How does an antibody grip a surface that offers so little to hold? On this GYD domain-containing protein from Rhodospirillaceae, the site is a largely helical patch where small alanines and glycines lie among lysine, arginine and aspartate. A binder has to cover the flat parts while compensating any charge it takes out of water.

Target sequence: MSKYVFIAKYSIDAIKGMISSPQDRKDAIGKLLSAAGMSMTDCFFSPSSARVVLIAEGPAKARDALVMMIMASGSFDLDSEVIDIVDSDEFIDCMKQAGQLVSAYKAAGQ

Starting antibody Fv: VH: QVQLVQSGAEVKKPGASVKVSCKASGYDFTDGQIHWVRQAPGQGLEWMGWIMPAVGYTNYAQKFQGRVTMTRDTSISTAYMELSRLRSDDTAVYYCARELVIFTLLGYIDDIYWGQGTLVTVSS VL: DIQMTQSPSSLSASVGDRVTITCRASQSIGSLLNWYQQKPGKAPKLLIYAASKLQSGVPSRFSGSGSGTDFTLTISSLQPEDFATYYCQQTKTPYYTFGQGTKVEIK

Computed backbone of the complex, before any changes:
């Protein structure tokens, strides 16, 4: 399973709705992810930037579908981000592979 | 009114495959998901997986990975579950269930409705 | 996978009794829990979603509570049509799991 960080900014209408009816949003977001075939690892909210930060894992097709749903919902600004992430052991493997490619590459001159 | 009507009972021999159908009516078949759940005689409920009819995406329980295939035909609003290499312990009632999750500002609504079940008996 | 354990496995009760059934998750699931009722020879019926929210058409004598790992289904005054098997189900992960069931019997 691949792991992701989702960063989504709430629309003004969503903020107005949340202020008028304050509730814990974490479980609803968790249900959305599980219904989309993803598992939520963690969820954080930034009041200063009107953002939610989700850490989740799942197949790339589920990730892409969730991003499209978020964009179409009207609850979020189109300025949303998805960042693919790996743990430190996977990152070491990436660095080893990159090193093999760098050593095989001949920069200008030979 | 949401309705899920499943195909009739089947008797199979070990090693065969079975394909159970689930015909939906009373809602837009492409909304939500179709789950498959089985129940062996005298036993509890066991989740097998789901399909999203709109796109054909599937998600299978690890136990059934490699043996189960879930498909659909949107033109006739019908979902299918095929289980291969049947064993005697696959004898069960197989249910389809429609789940629609409606995300709201206040949380979510989870609408779940079940088919009548299909008995599959695996015996020599 | 998240394992769901129900208690008790069965119970006997009279019409009018208050009945409680518990469900424990092997790890925190927030409030992402459903309760189902199943009568012999019939498909399950959703009673409660999100741990405490009644499905449309479910009598108000049914209630659910809990969050995290410990959950309770309560029938405030048992009716003759409530004799059935009850299942909890976690929906926190994309791989839903059911509890083993609790059979509620007459007497």

HC and LC denote the binder's heavy and light chains, each numbered sequentially rather than by an antibody scheme. All structures and binding outcomes here are computed, not measured.

In the starting model, target Lys31 forms salt bridges with HC Glu99 and Asp110 and hydrogen bonds with LC Thr91 and Tyr96. Each variant is made from, and compared with, the best design so far, called the reference.

## Variant 1: LC Lys92Gln

Claim: LC Lys92Gln makes a better binder than the reference. Agree or disagree?

Prediction: Disagree; it's about equal. Lysine and glutamine both just graze target Gly30, Ser34 and Met40, so the positive charge seems to contribute little. The reference stands.

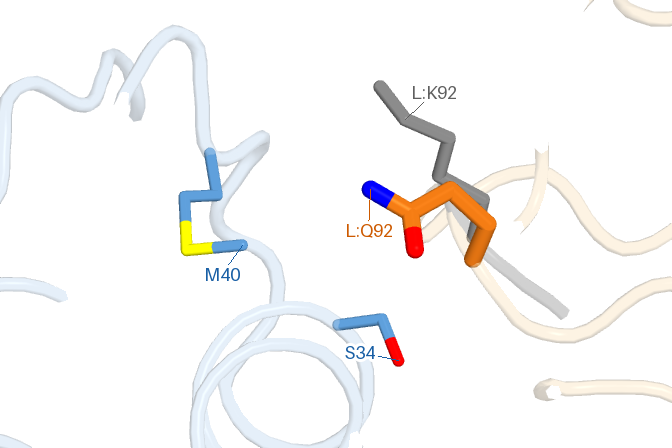
LC Lys92Gln near target Ser34 and Met40, with the old side chain gray, the new one orange and target residues blue. Here and below, any dashes link polar atoms that lie close in one sampled model; the description keeps to bonds found in a majority of the models.

## Variant 2: LC Leu32Tyr

What's the effect of LC Leu32Tyr on binding?

Prediction: Strongly negative. Leucine rests against target Asp27, Gly30 and Lys31, whereas the tyrosine variant cannot be placed reliably. A helix glycine lets a side chain approach closely, probably too closely to leave room for a rigid ring. Leucine stays.

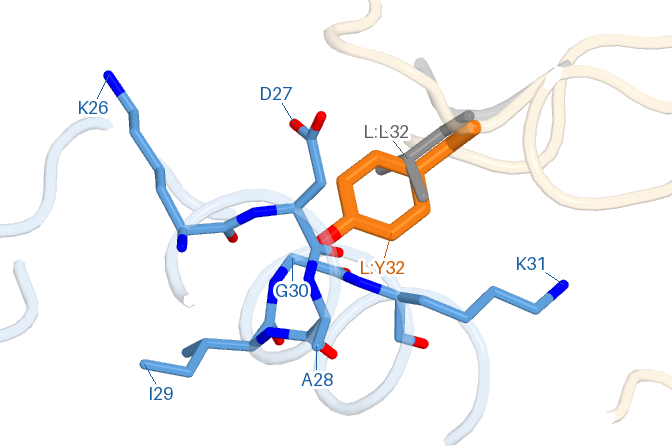
LC Leu32Tyr laid onto the earlier pose, beside target Asp27, Gly30 and Lys31.

## Variant 3: HC Tyr108Arg and LC Thr93Gly

With HC Tyr108Arg and LC Thr93Gly, does the binder hold on more tightly?

Prediction: Seemingly not; its grip loosens greatly. The tyrosine covers target Ala28 and Lys31, and the threonine skims target Ser34 and Ser39. The variant has no dependable pose. Arginine might repel that lysine, or glycine might slacken its loop; the two cannot be separated, and both are dropped.

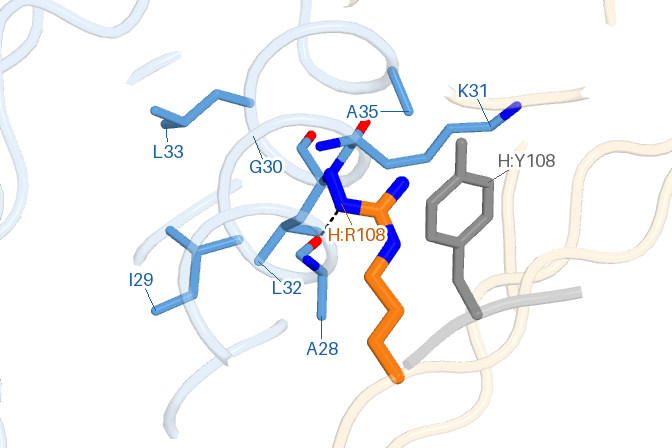
HC Tyr108Arg with target Ala28, Lys31 and Leu32.

## Variant 4: LC Thr91Met

Does LC Thr91Met bring about stronger binding?

Prediction: No; binding roughly matches the reference. Methionine gives up threonine's hydrogen bond to target Lys31 but still packs against it and keeps the backbone bond to target Ser34. HC Met52 and Leu105 also lose packing. That hydroxyl appears dispensable, perhaps because the lysine has other partners. The reference is unchanged.

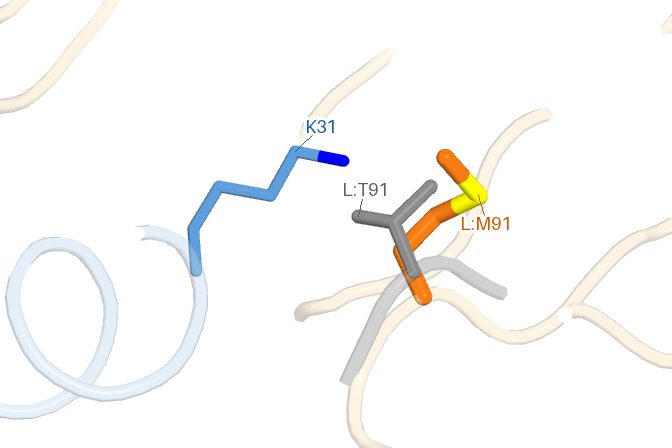
LC Thr91Met beside target Lys31.

## Variant 5: HC Leu106Tyr and LC Thr93Ile

Do HC Leu106Tyr and LC Thr93Ile together help or harm binding?

Prediction: Neither, really. Tyrosine leans on target Gln23 as leucine does, and isoleucine, like threonine, hardly reaches target Ser34 and Ser39. The added bulk finds no new partner, and neither substitution is kept.

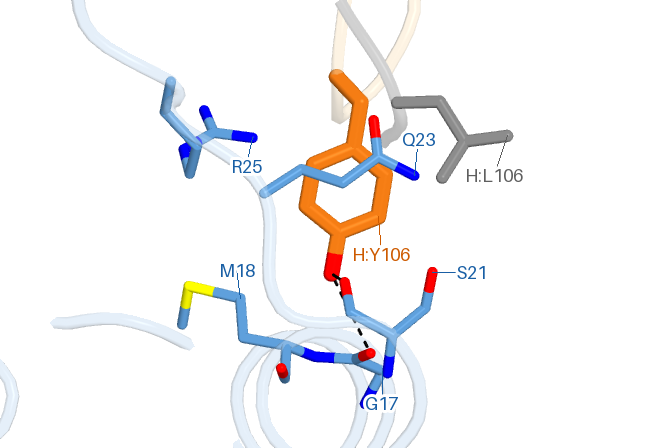
HC Leu106Tyr near target Ser21, Gln23 and Arg25.

## Variant 6: LC Gly30Phe

How does binding shift, if at all, with LC Gly30Phe?

Prediction: It shifts upward. Glycine only brushes target Asp27, while phenylalanine reaches target Lys26 and Met40. Methionine and the carbon stem of lysine both suit an aromatic ring. That packing apparently outweighs losing LC Ser31's side-chain hydrogen bond to target Asp27 and LC Thr91's packing against target Lys31. This becomes the reference.

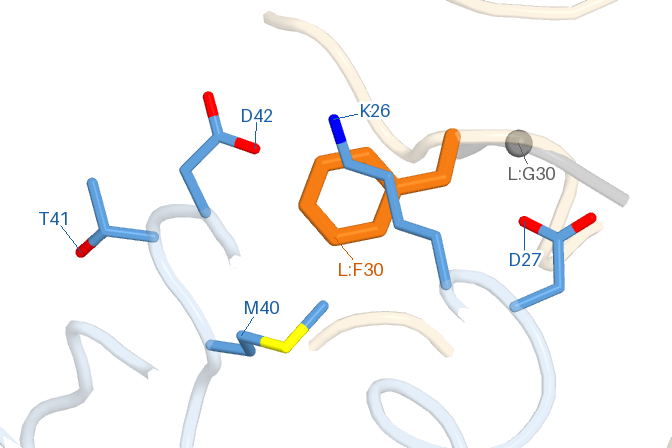
LC Gly30Phe with target Lys26, Asp27 and Met40.

## Variant 7: HC Phe103Leu and Asp110Leu

Claim: HC Phe103Leu with HC Asp110Leu improves on the reference. Agree or disagree?

Prediction: Disagree; it binds worse. Phenylalanine now contacts target Lys31 and Leu32, but its replacement reaches only the latter. Leucine at HC 110 forfeits the salt bridge to target Lys31. That lysine thus loses both cover and a countercharge, and either could explain the decline, which comes despite HC Tyr57 gaining contact with target Lys61. The pair is discarded.

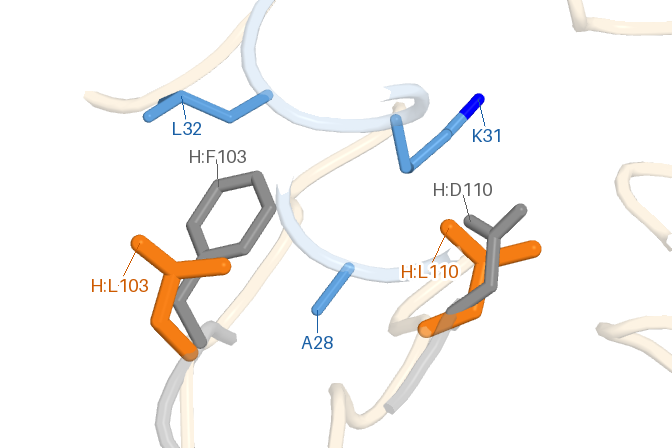
HC Phe103Leu and Asp110Leu around target Ala28, Lys31 and Leu32.

## Variant 8: HC Leu105Asp and Tyr108Phe

What effect do HC Leu105Asp and HC Tyr108Phe have on binding?

Prediction: Positive. At HC 105, packing against target Gly17 and a backbone hydrogen bond to target Arg25 give way to a backbone bond to target Gln23. Phenylalanine covers the same target residues as tyrosine: Asp27, Ala28 and Lys31. An acid near the arginine may be favorable, as may shedding the hydroxyl, but neither is tested alone. Both enter the reference.

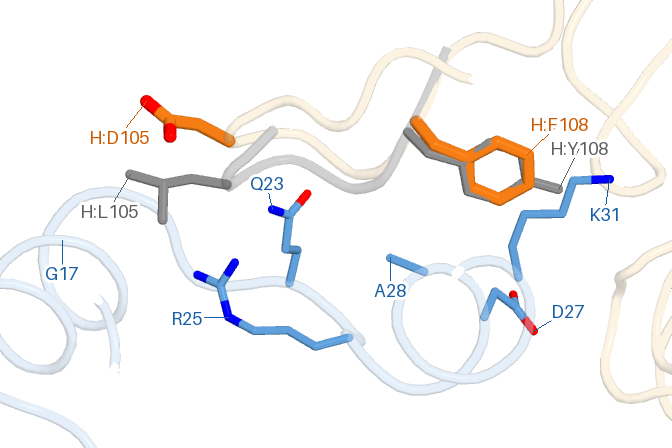
HC Leu105Asp and Tyr108Phe with target Gln23, Arg25, Asp27, Ala28 and Lys31.

## Variant 9: LC Pro94Gly

Does the LC Pro94Gly variant hold the target more tightly?

Prediction: Seemingly not; its grip stays similar. Proline lies against target Gly37, Met38 and Ser39. Glycine instead makes backbone hydrogen bonds with the last two, while HC Trp50 and Met52 lose contact with target Gly37 and Ala36. The gains and losses seem to cancel, and proline remains.

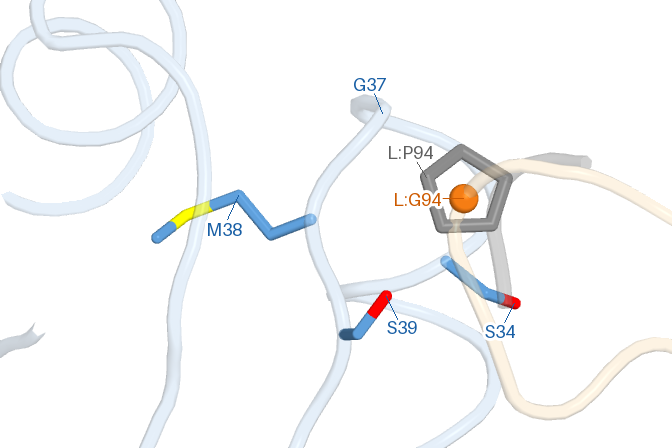
LC Pro94Gly against target Gly37, Met38 and Ser39.

## Variant 10: HC Asp105Val and Phe108Tyr

Do HC Asp105Val and HC Phe108Tyr strengthen binding?

Prediction: No, binding weakens. Valine moves the backbone hydrogen bond from target Gln23 to Arg25. Tyrosine keeps target Ala28 and Lys31 but loses Asp27, and LC Thr93 slips off target Ser39. This supports the aspartate and phenylalanine pairing, which is retained, without showing which member matters more.

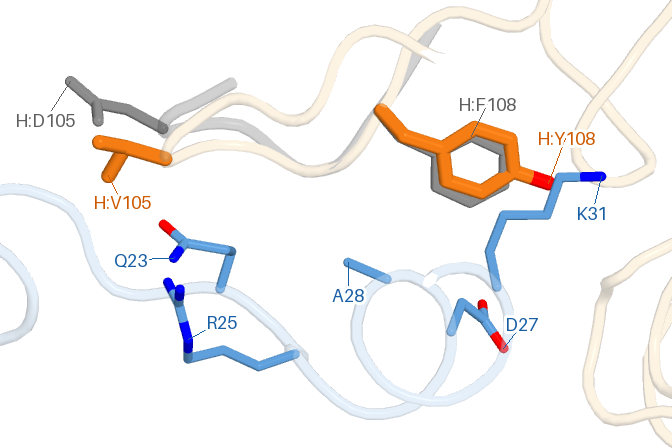
HC Asp105Val and Phe108Tyr with target Gln23, Arg25, Asp27, Ala28 and Lys31.

## Variant 11: HC Leu106Gly and LC Ser31Gly

Plainly put, do HC Leu106Gly and LC Ser31Gly help or harm binding?

Prediction: They help. The leucine only skims target Ser21 and Gln23; glycine lies lightly along target Gln23, Asp24, Arg25 and Ala28, and neighboring HC Asp105 gains a salt bridge to that arginine. At LC 31, glycine keeps the backbone hydrogen bond to target Asp27 but gives up the side-chain one, which is present again in this reference. Trimming may let the loops settle closer, though the credit cannot be divided. Both are carried forward.

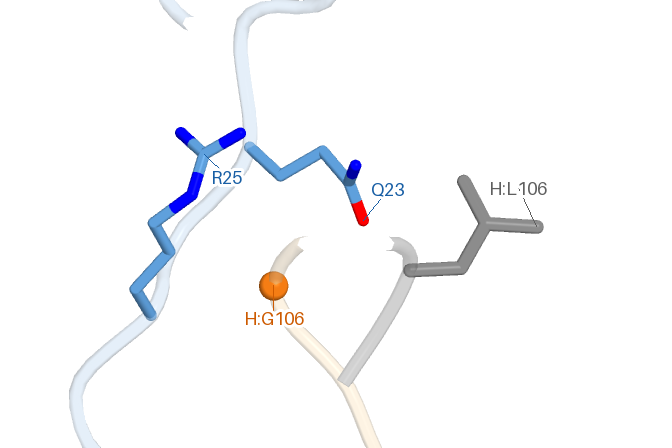
HC Leu106Gly near target Gln23 and Arg25, with the old binder laid onto the new pose.

## Variant 12: HC Phe108Ala

Which way, if any, does HC Phe108Ala shift binding?

Prediction: It shifts downward. Alanine still touches target Ala28 and Lys31 but no longer reaches Asp27. The salt bridge from HC Asp105 to target Arg25 disappears, as does the hydrogen bond from LC Thr91 to target Lys31. The ring probably braces nearby interactions as well as covering the helix, and it stays.

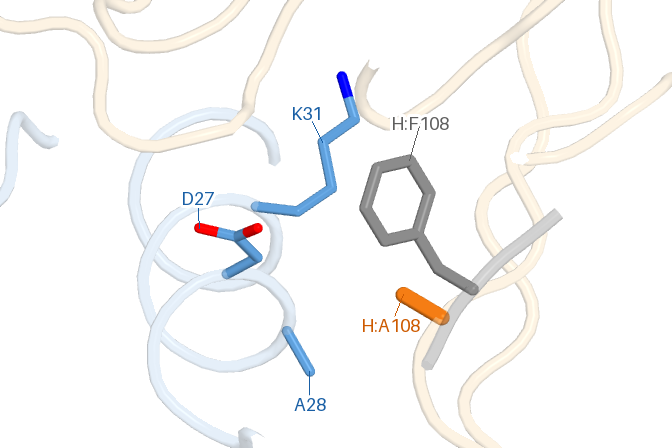
HC Phe108Ala over target Asp27, Ala28 and Lys31.

## Variant 13: HC Glu99Thr and Gly107Ile

Claim: HC Glu99Thr plus HC Gly107Ile beats the reference. Agree or disagree?

Prediction: Disagree; it binds worse. Short, neutral threonine makes no lasting contact in place of glutamate's salt bridge to target Lys31, and LC Tyr96 loses its hydrogen bond to that lysine too. Isoleucine, like glycine, merely grazes target Gln23 and Ala28. The disrupted lysine network is a plausible cause, though isoleucine could also strain the loop. Neither is adopted.

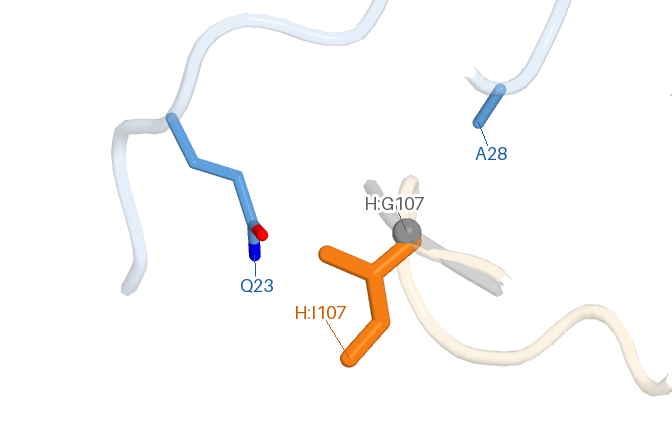
HC Gly107Ile near target Gln23 and Ala28.

## Variant 14: LC Gly31Leu

What does LC Gly31Leu do for binding?

Prediction: Negative. Leucine preserves glycine's backbone hydrogen bond to target Asp27 and adds packing against it, so the contacts alone don't explain the decline. Perhaps a greasy side chain screens the carboxylate from water without offering it a polar partner. Glycine stays.

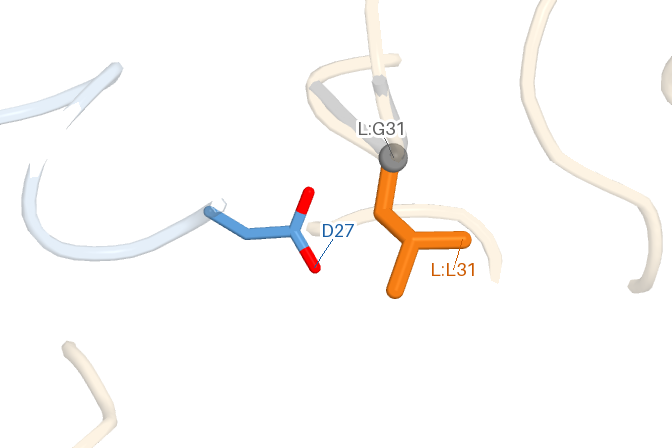
LC Gly31Leu beside target Asp27.

## Variant 15: LC Thr93Pro and Pro94Val

Do LC Thr93Pro and LC Pro94Val give a tighter hold?

Prediction: Seemingly not; the grip loosens sharply. In the reference, threonine rests on target Ser39 and proline on target Gly37, Met38 and Ser39. The variant yields no trustworthy pose. Moving proline's backbone constraint by one position may reshape the loop, or branched valine may fit poorly. The reference stands.

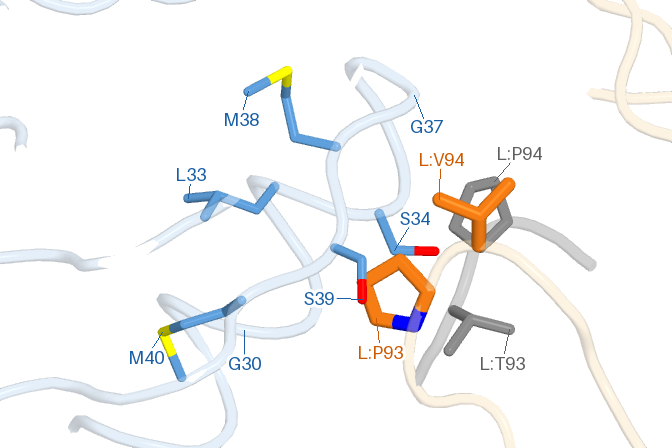
LC Thr93Pro and Pro94Val near target Ser34, Gly37, Met38 and Ser39.

## Variant 16: LC Pro94Asp

Does LC Pro94Asp produce stronger binding than the reference?

Prediction: No, binding weakens greatly. Aspartate keeps proline's packing against target Gly37 and Met38 and swaps packing on target Ser39 for backbone and side-chain hydrogen bonds, which looks harmless. Since glycine is tolerated here, losing proline is unlikely to be the whole story. Partly burying a charge with no salt bridge may be the cost. Proline is kept.

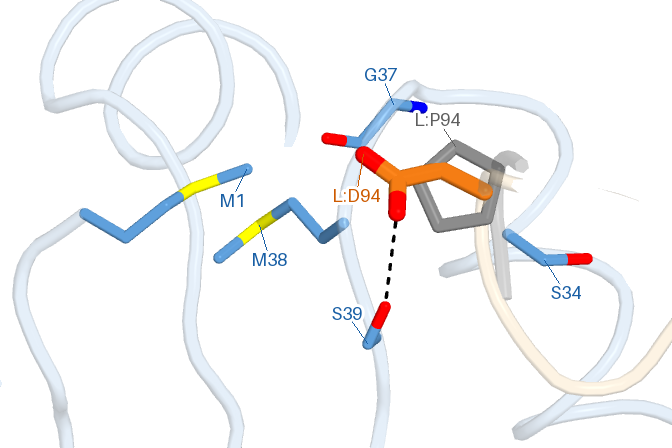
LC Pro94Asp with target Gly37, Met38 and Ser39.

## What this target wants

The best design is variant 11, carrying HC Leu105Asp, Leu106Gly and Tyr108Phe with LC Gly30Phe and Ser31Gly. It is predicted to bind far better than the start, with moderate confidence in the modelled interface.

Final sequence: VH: QVQLVQSGAEVKKPGASVKVSCKASGYDFTDGQIHWVRQAPGQGLEWMGWIMPAVGYTNYAQKFQGRVTMTRDTSISTAYMELSRLRSDDTAVYYCARELVIFTDGGFIDDIYWGQGTLVTVSS VL: DIQMTQSPSSLSASVGDRVTITCRASQSIFGLLNWYQQKPGKAPKLLIYAASKLQSGVPSRFSGSGSGTDFTLTISSLQPEDFATYYCQQTKTPYYTFGQGTKVEIK

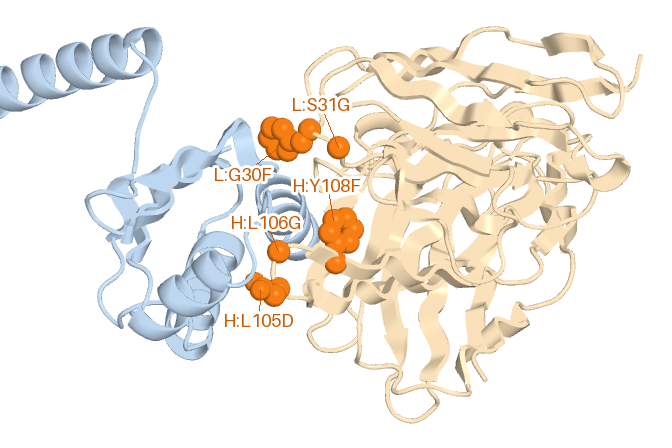
The final complex, with the target pale blue, the binder pale orange and side chains that differ from the start as orange spheres.

The predictions favor surrounding target Lys31 with acids at HC 99 and 110, a hydrogen-bonding tyrosine at LC 96, and nonpolar cover from HC Val101, Phe103 and Phe108 and LC Leu32. They also favor an aromatic ring at LC 30, reaching target Lys26 and Met40.

On evidence from paired substitutions, they prefer aspartate at HC 105, facing target Arg25, and glycine at HC 106 and LC 31. Against the target loop at Gly37 and Met38, LC 94 does best with compact, uncharged proline or glycine.

The predictions argue against tyrosine at LC 32, leucine at LC 31, aspartate at LC 94 and shrinking the ring at HC 108 to alanine. Pairs that remove an acid from target Lys31, put arginine at HC 108 or move the proline to LC 93 also fare poorly. Here, an added contact is worth pursuing only when its chemistry suits the surface it touches.